Mutations in a minibinder against a Mycobacteriales PEP-utilizing protein

Target, a PEP-utilizing protein from Mycobacteriales, or possibly one domain of it: MARRRAEQRRLAGIVPPTVFSGSWEPSPSSAAALAAGDTLRGVGVCGGRVRGRVRIVRPETIDDLQPGEILVAEVTDVGYTAAFCYAAAVVTELGGPMSHAAVVAREFGFPCVVDAQGATRFLPPGALVEVDGATGEIHVVELASEDGPALPGSDLSR

Starting binder, 65 residues: SREAYIAYLHKRLQELMDMTLSLKDKMEKNGGASKEDERRYKRLKREFRRTKPEFFRQNAILAAQ

In silico complex, binder last:
């Protein structure tokens, strides 16, 4: 039945904050990051589709964002404005169509997803994701490689 | 050099964002915008949208070297 298949695909693309790990009861110890192939959904507030590495950002780590990364935060405010120069897309756990991230994203035309509950916990740091700011989907393409070599001369912090 | 060009693009993006948001706030608080402010506002946004992809492209080229 076509409705049953569409419903199965829709459920496979939705990851509730407390149930994704297979736990039937809420538990901080069972909250695991998403795997490759998984999708997190929020509210799309500025369209566009881009790929980038996940950067979990807190107020004290705003300056760690690298050009072309996906900025993932609980919420943003005016203190984050400069970081949007670096972000290929912005994902927030909280907020709505009139949140700071949404307003700035529409102003400058970059993909943005808000109300993506659990994003700072479920999106694996360094993972390559695809953000669709129209549908609100964040698809995990691949996890970060722990042993992958940096390009020669591209990273002084080796 | 590429590093100097990237630093310029980064600084320019920050300036464009600050000026655009400041101008928008001014225009909203005055209950309307002058034609000059609206033209400047549109020009700043257009420059930002053009400059950011170039900033990303130059950083990608540097990382591949």
């Amino acid at each position: 039945m076509a409705r049953r298949r569409a419903e199965q695909r829709r459920l496979a693309g939705i990851v509730p904050p407390t149930v994704f790990s297979g736990s039937w009861e809420p538990s901080p110890s069972s909250a695991a990051a998403l795997a490759a192939g998984d999708t997190l959904r929020g509210v799309g507030v500025c369209g566009g589709r881009v790929r980038g590495r996940v950067r979990i950002v807190r107020p004290e780590t705003i300056d760690d964002l690298q050009p072309g990364e996906i900025l993932v935060a609980e919420v943003t405010d005016v203190g984050y404005t400069a970081a949007f120069c670096y972000a290929a897309a912005v994902v927030t756990e909280l907020g709505g169509p009139m949140s700071h991230a949404a307003v700035v994203a529409r102003e400058f035309g970059f993909p943005c997803v808000v109300d993506a509950q659990g994003a700072t916990r479920f999106l694996p740091p360094g993972a390559l994701v695809e953000v669709d700011g129209a549908t609100g989907e964040i698809h995990v393409v691949e996890l970060a490689s722990e042993d992958g070599p940096a390009l020669p001369g591209s990273d002084l912090s080796r | 050099s590429r590093e100097a060009y990237i630093a310029y693009l980064h600084k320019r993006l920050q300036e464009l964002m600050d000026m655009t948001l400041s101008l928008k706030d001014k225009m909203e608080k005055n209950g309307g915008a002058s034609k000059e402010d609206e033209r400047r506002y549109k020009r700043l946004k257009r420059e930002f949208r053009r400059t950011k992809p170039e900033f990303f492209r130059q950083n990608a080229i540097l990382a591949a070297q």

The site on the target comprised helical residues T81, A82, F84, C85, Y86, V104, R106, E107 and F108, and loop residues P67, G68, A87, A88, G109 and F110. The binder met this largely nonpolar surface with two helices, using positions 10 to 24 of the first and 41 to 59 of the second. Below, residues numbered up to 65 are the binder's, and all higher numbers are the target's.

All structures and changes in binding were computed, and none was measured. Each design was made from, and compared with, the current lead, which was initially the starting binder.

The first design combined K24→R and R49→Y. K24 had rested against the target's E107 in a salt bridge, while R49 had hydrogen-bonded to the E107 backbone and touched F108. Predicted affinity decreased. R24 kept the salt bridge and Y49 reproduced the arginine's contacts, but position 24 no longer lay closely against E107, and K52 left C85. Looser packing may have been the cost, though neither mutation could be singled out.

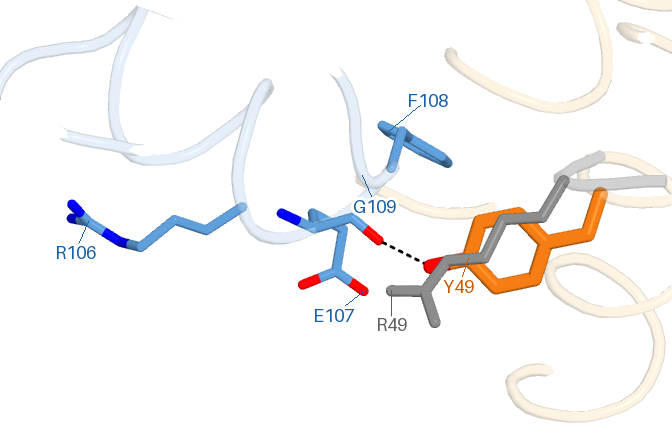
R49→Y beside target R106, E107, F108 and G109, with the old side chain gray, the new one orange and target residues blue. Dashes in these pictures mark polar contacts in a single prediction; a bond that most other predictions lack is treated as absent in the text.

F56→Y added a hydroxyl to a second-helix ring that lay against P67, G68, Y86, A87 and A88. Computed binding went down. The tyrosine hydrogen-bonded to the backbone of Y86 and A87 but stayed packed only against Y86. Despite some new contacts elsewhere, R49 lost its hold on E107 and F108, and K52 its bond to F84. Accommodating the hydroxyl probably shifted the helix.

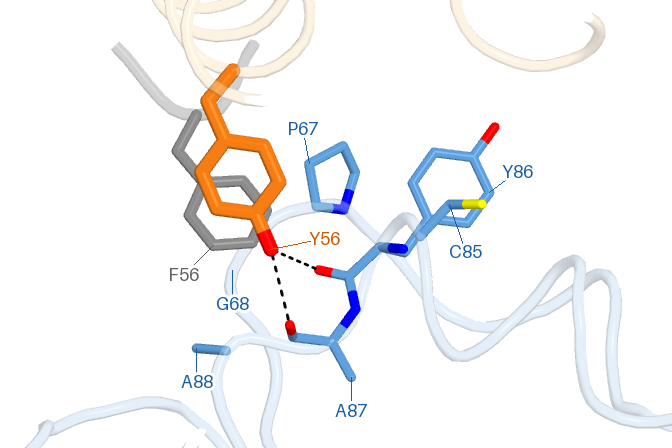
F56→Y with target P67, G68, Y86, A87 and A88.

L13→R put a charge where a first-helix leucine had touched C85. The modelled interface deteriorated sharply. The arginine only grazed C85, R49 came away from E107 and F108, and K52 lost its bond to the F84 backbone. A long, charged side chain seemed poorly suited to this nonpolar spot.

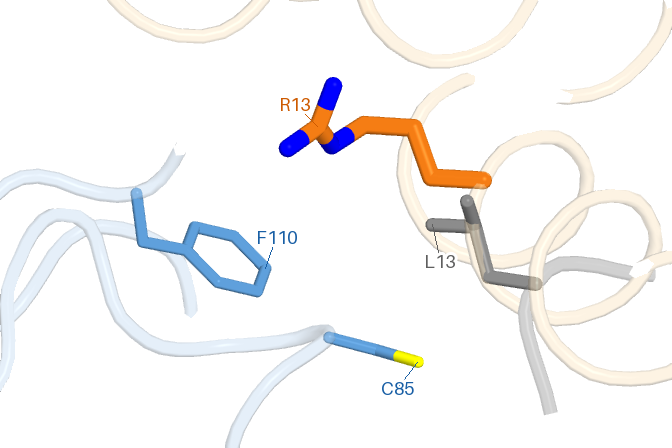
L13→R near target C85 and F110.

The next design paired F55→R with A63→V in the second helix. F55 had covered P67 and Y86, whereas A63 had no lasting contact with the target. Predicted affinity decreased greatly. R55 still reached both residues and added a hydrogen bond to the C85 backbone, and V63 stayed off the target, so the contacts did not explain the drop. Trading an aromatic ring for a charge was a plausible cause, but valine's low helix propensity could also have contributed.

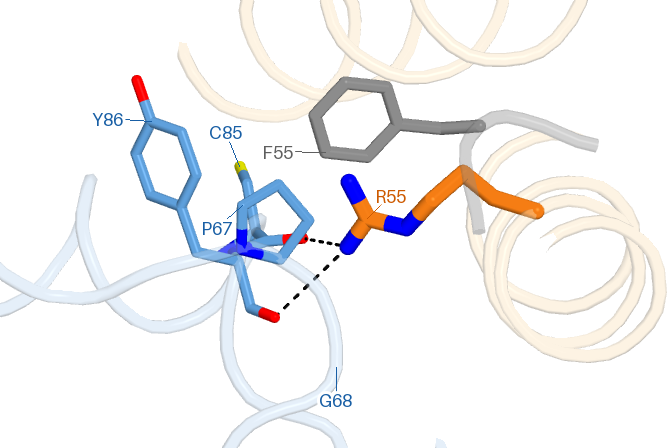
F55→R with target P67, G68, C85 and Y86.

Q14→H replaced a first-helix glutamine that only brushed A82 and C85. Computed binding stayed about the same, and the mutation was not kept. Histidine settled against A82, apparently too small a gain to matter.

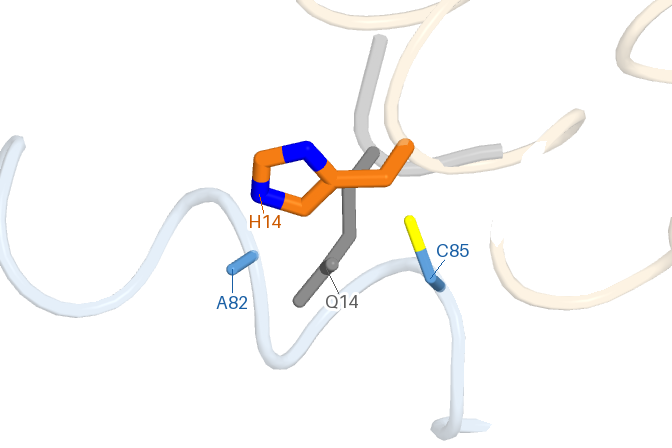
Q14→H beside target A82 and C85.

M17→V and L21→F were made together, a turn apart on the first helix. M17 had spanned T81, F84, C85 and F108, and L21 had leaned on F108. The modelled interface deteriorated. F21 reached T81, V104 and F108, but V17 retained only T81, and Y41 no longer lay against E107. The larger ring perhaps could not make up for methionine's lost reach.

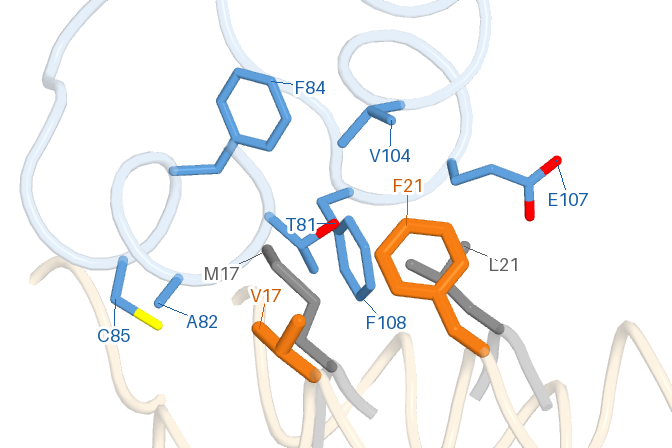
M17→V and L21→F among target T81, F84, C85, V104 and F108.

L21→A cut the leucine that touched F108 back to a methyl group. Predicted affinity was essentially unchanged, and the current lead stayed. Alanine made no persistent contact, M17 slipped off C85, and T20 gained E107. The leucine had probably contributed little, or the rearrangement compensated for it.

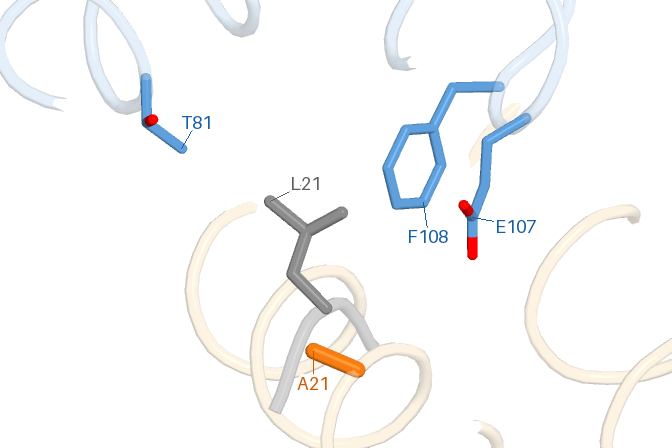
L21→A near target T81, E107 and F108.

M17→W placed a bulky ring system where methionine had fitted among T81, F84, C85 and F108. Computed binding went down. Tryptophan kept all those partners and added V104 and F110. New contacts also formed at L13, Q14 and F48, while K52 lost C85 and N59 lost P67. The wider contact did not account for the result, though crowding was a possibility.

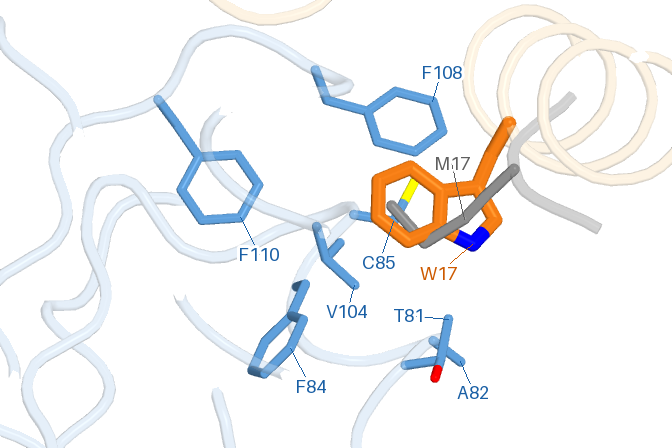
M17→W among target T81, F84, C85, V104, F108 and F110.

M17→N made the same position, facing T81, F84, C85 and F108, short and polar. It came with A64→Q, at a second-helix position that had no steady partner. Predicted affinity decreased steeply, and the binder could no longer be placed on the target with confidence. The expense of burying an amide in a nonpolar patch was the likelier reason, although the mutations were not separated.

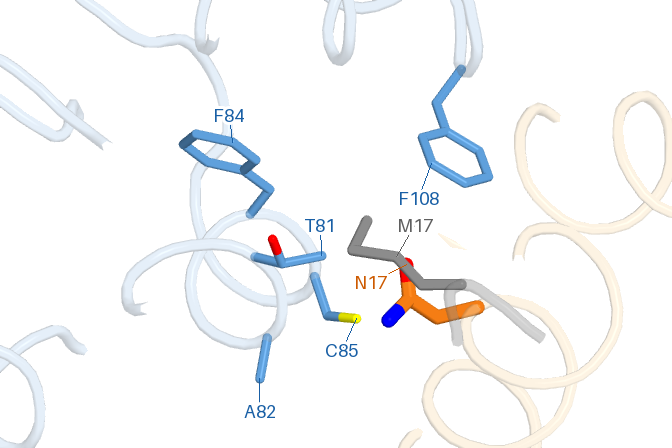
M17→N with target T81, A82, F84, C85 and F108.

L13→T and K45→M altered both helices. L13 had touched C85, and K45 had lain along E107 in a salt bridge. The modelled interface deteriorated. T13 still met C85, but M45 turned to F108, and R49 lost its contacts with E107 and F108. Removing a charged partner of E107 may have been responsible, as may the smaller, more polar residue at 13.

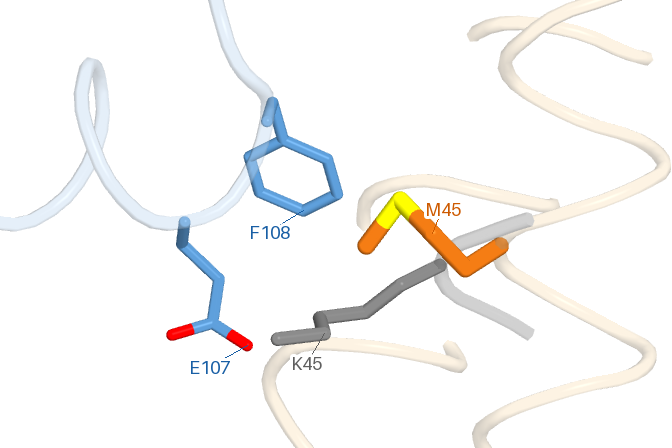
K45→M beside target E107 and F108.

F56→I substituted a branched aliphatic side chain for the ring spanning P67, G68, Y86, A87 and A88. Computed binding held roughly level, and phenylalanine was retained. Isoleucine touched only G68, and K52 lost C85. The ring's broad contact thus appeared dispensable, which suggested that tyrosine's earlier cost came from accommodating its hydroxyl.

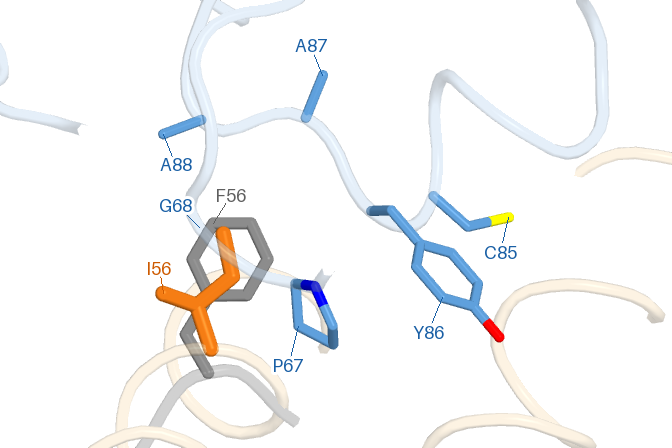
F56→I with target P67, G68, Y86, A87 and A88.

T20→W and L21→N changed first-helix neighbours that both rested on F108. Predicted affinity decreased by a wide margin. W20 spread over V104, E107 and F108, N21 made only glancing contact with T81, and the salt bridge from K24 to E107 disappeared. Tryptophan may have displaced the lysine while asparagine brought polarity to a nonpolar surface, but their shares were unknown.

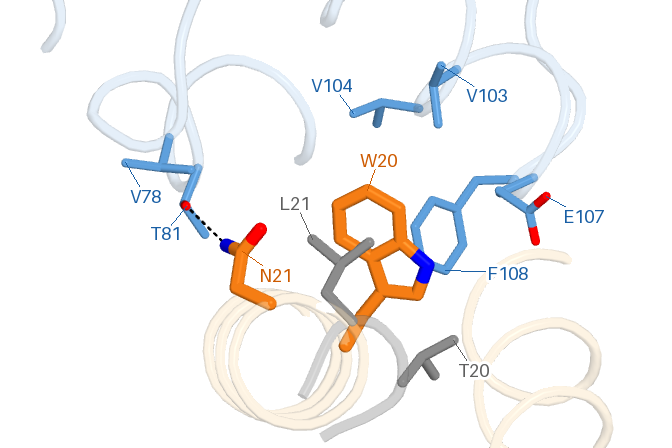
T20→W and L21→N near target T81, V104, E107 and F108.

H10→P replaced a first-helix histidine that lay against Y86 and hydrogen-bonded to it. The modelled interface improved, and this design became the current lead. Proline kept contact with Y86 without the hydrogen bond, and Q14 closed onto A82. Proline usually disturbs a helix, but here its compact nonpolar ring, or a small backbone adjustment, may have seated the binder better. The contacts alone did not settle why.

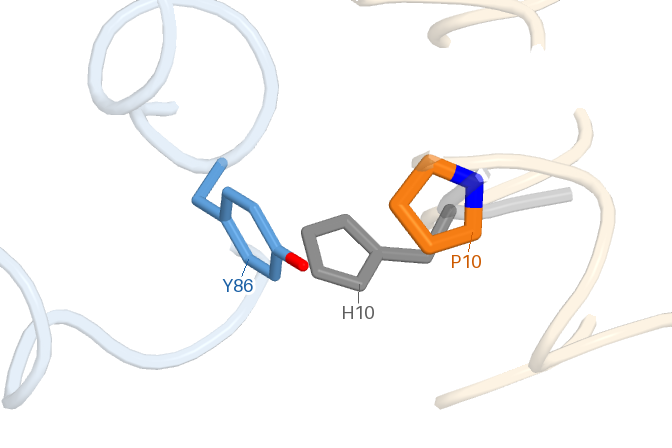
H10→P beside target Y86.

With P10 in place, L21→F was combined with N59→S. L21 had touched F108, and N59, on the second helix, had touched P67. Computed binding went up, and both mutations joined H10→P in the current lead. F21 extended across V104, E107 and F108, while S59 stayed against P67. The ring's wider coverage was the more visible explanation, and M17 was intact this time, unlike in the earlier design with F21. Still, no design isolated either mutation.

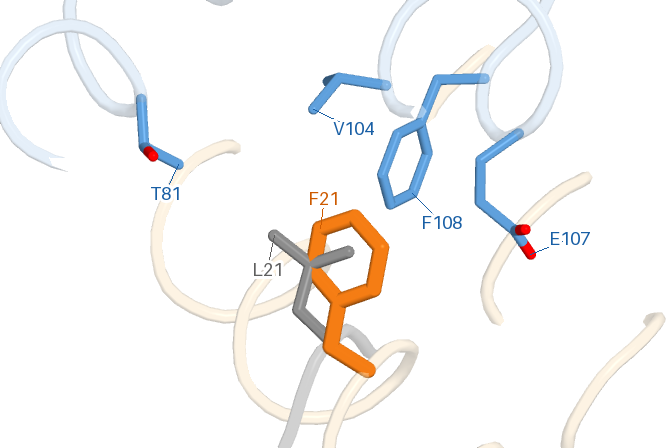
L21→F among target T81, V104, E107 and F108.

K45→H exchanged the lysine that lay against E107 and paired with its charge. Predicted affinity hardly moved, so the lysine stayed. Histidine hydrogen-bonded to both the side chain and backbone of E107 and nestled against E107 and F108. Meanwhile, R49 lost its backbone bonds to those residues, and Y41 its packing with E107. The new interactions seemed to offset the losses, including the salt bridge.

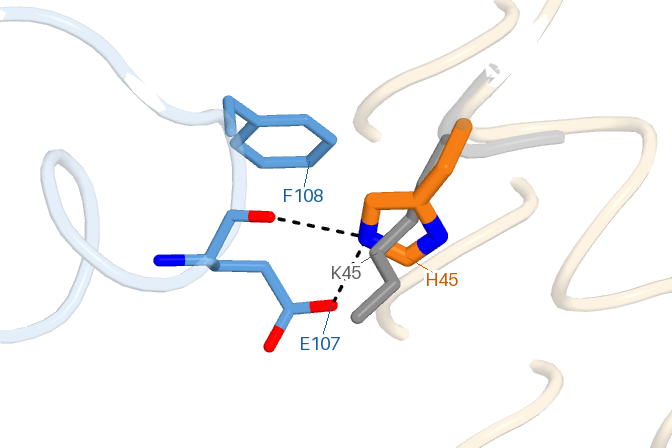
K45→H beside target E107 and F108.

F48→L removed a second-helix aromatic ring that met the target's F108. Computed binding went down sharply. Leucine still touched F108, but M17 lost F84 and K45 lost its salt bridge to E107. This single mutation suggested that the ring both suited its aromatic partner and held nearby side chains in position.

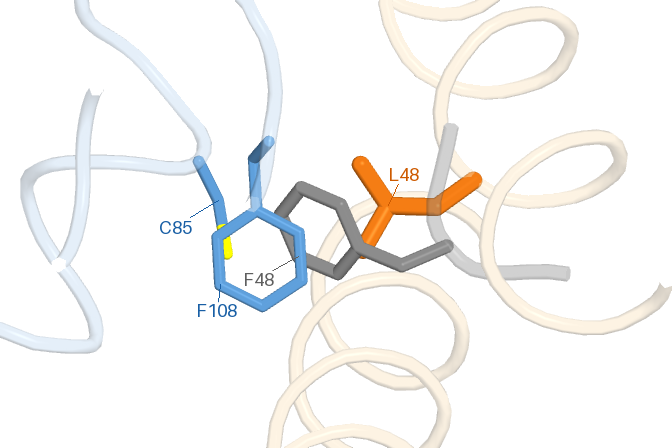
F48→L near target C85 and F108.

M17→S and F56→S introduced a small polar residue on each helix. In the current lead, M17 touched T81, F84 and F108, and F56 covered P67, G68, Y86, A87 and A88. The modelled interface deteriorated severely. S17 kept only F108 and S56 skimmed P67 and G68, although F48 gained C85. Loss of buried nonpolar surface was the likely cause. Earlier designs pointed to 17 as the more sensitive position, without excluding a cost at 56.

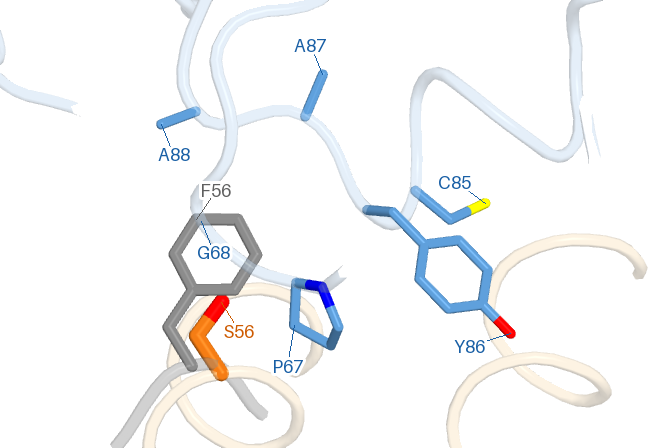
F56→S with target P67, G68, Y86, A87 and A88.

F21→L restored the original leucine and was paired with F48→R. F21 had covered V104, E107 and F108, and F48 had met F108. Predicted affinity decreased greatly. L21 reached only F108. R48 touched F108 and formed a salt bridge and a backbone hydrogen bond with E107, but K45 lost E107 altogether and M17 moved from F84 to C85. The resemblance to F48→L implicated the missing ring at 48, though the reversion may have added to the loss.

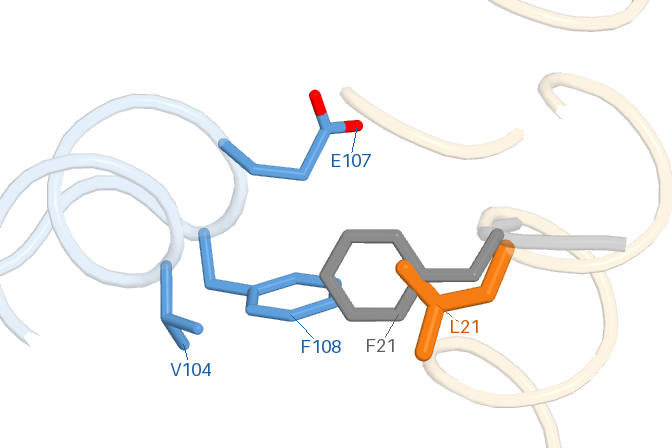
F21→L near target V104, E107 and F108.

Q14→M put a nonpolar side chain in place of the glutamine that now rested on A82. Computed binding was about level, and the mutation was not carried forward. Methionine touched both A82 and C85. As with histidine, extra contact from this position seemed to count for little.

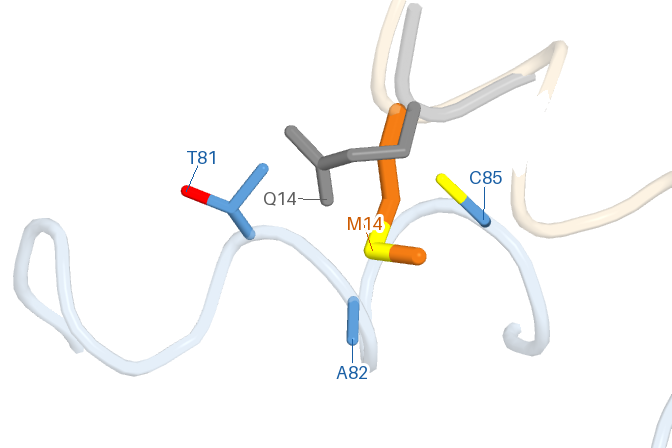
Q14→M with target T81, A82 and C85.

The best design overall carried H10→P, L21→F and N59→S. It had higher predicted affinity than the starting binder, and its interface was modelled with confidence.

Final sequence: SREAYIAYLPKRLQELMDMTFSLKDKMEKNGGASKEDERRYKRLKREFRRTKPEFFRQSAILAAQ

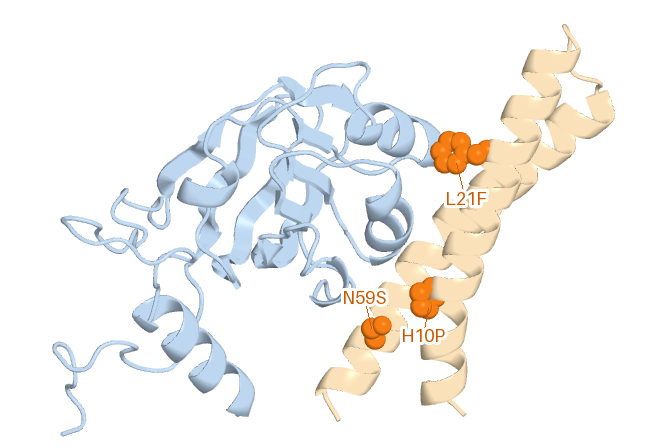
The whole final complex, with the target pale blue, the binder pale orange and the side chains from H10→P, L21→F and N59→S as orange spheres.

Taken together, the predictions favored a closely fitted nonpolar core around the target's F108, built from binder M17 and F48 and flanked by F21. Position 17 did best with methionine, which reached T81, F84 and F108; designs with shorter, polar or bulkier residues there all lost predicted affinity. Position 48 favored its aromatic ring, for which even leucine was a poor substitute. Phenylalanine at 21 was favored in the company of M17 and S59. Beside this core, the predictions favored polar partners for the target's E107: salt bridges from K24 and K45, and hydrogen bonds from Y41 and R49. A hydrogen-bonding histidine served about equally well at 45.

Toward the target's C85, Y86 and P67, the predictions favored nonpolar residues at P10, L13, F55 and F56, with isoleucine tolerated at 56 and some freedom at 14. They argued against arginine at 13 and tyrosine at 56 and, less directly because the mutations came in pairs, against arginine at 48 or 55, tryptophan at 20 and methionine at 45. Added contacts or hydrogen bonds were no assurance of better computed binding, particularly when they unsettled the binder residues already gathered around E107 and F108.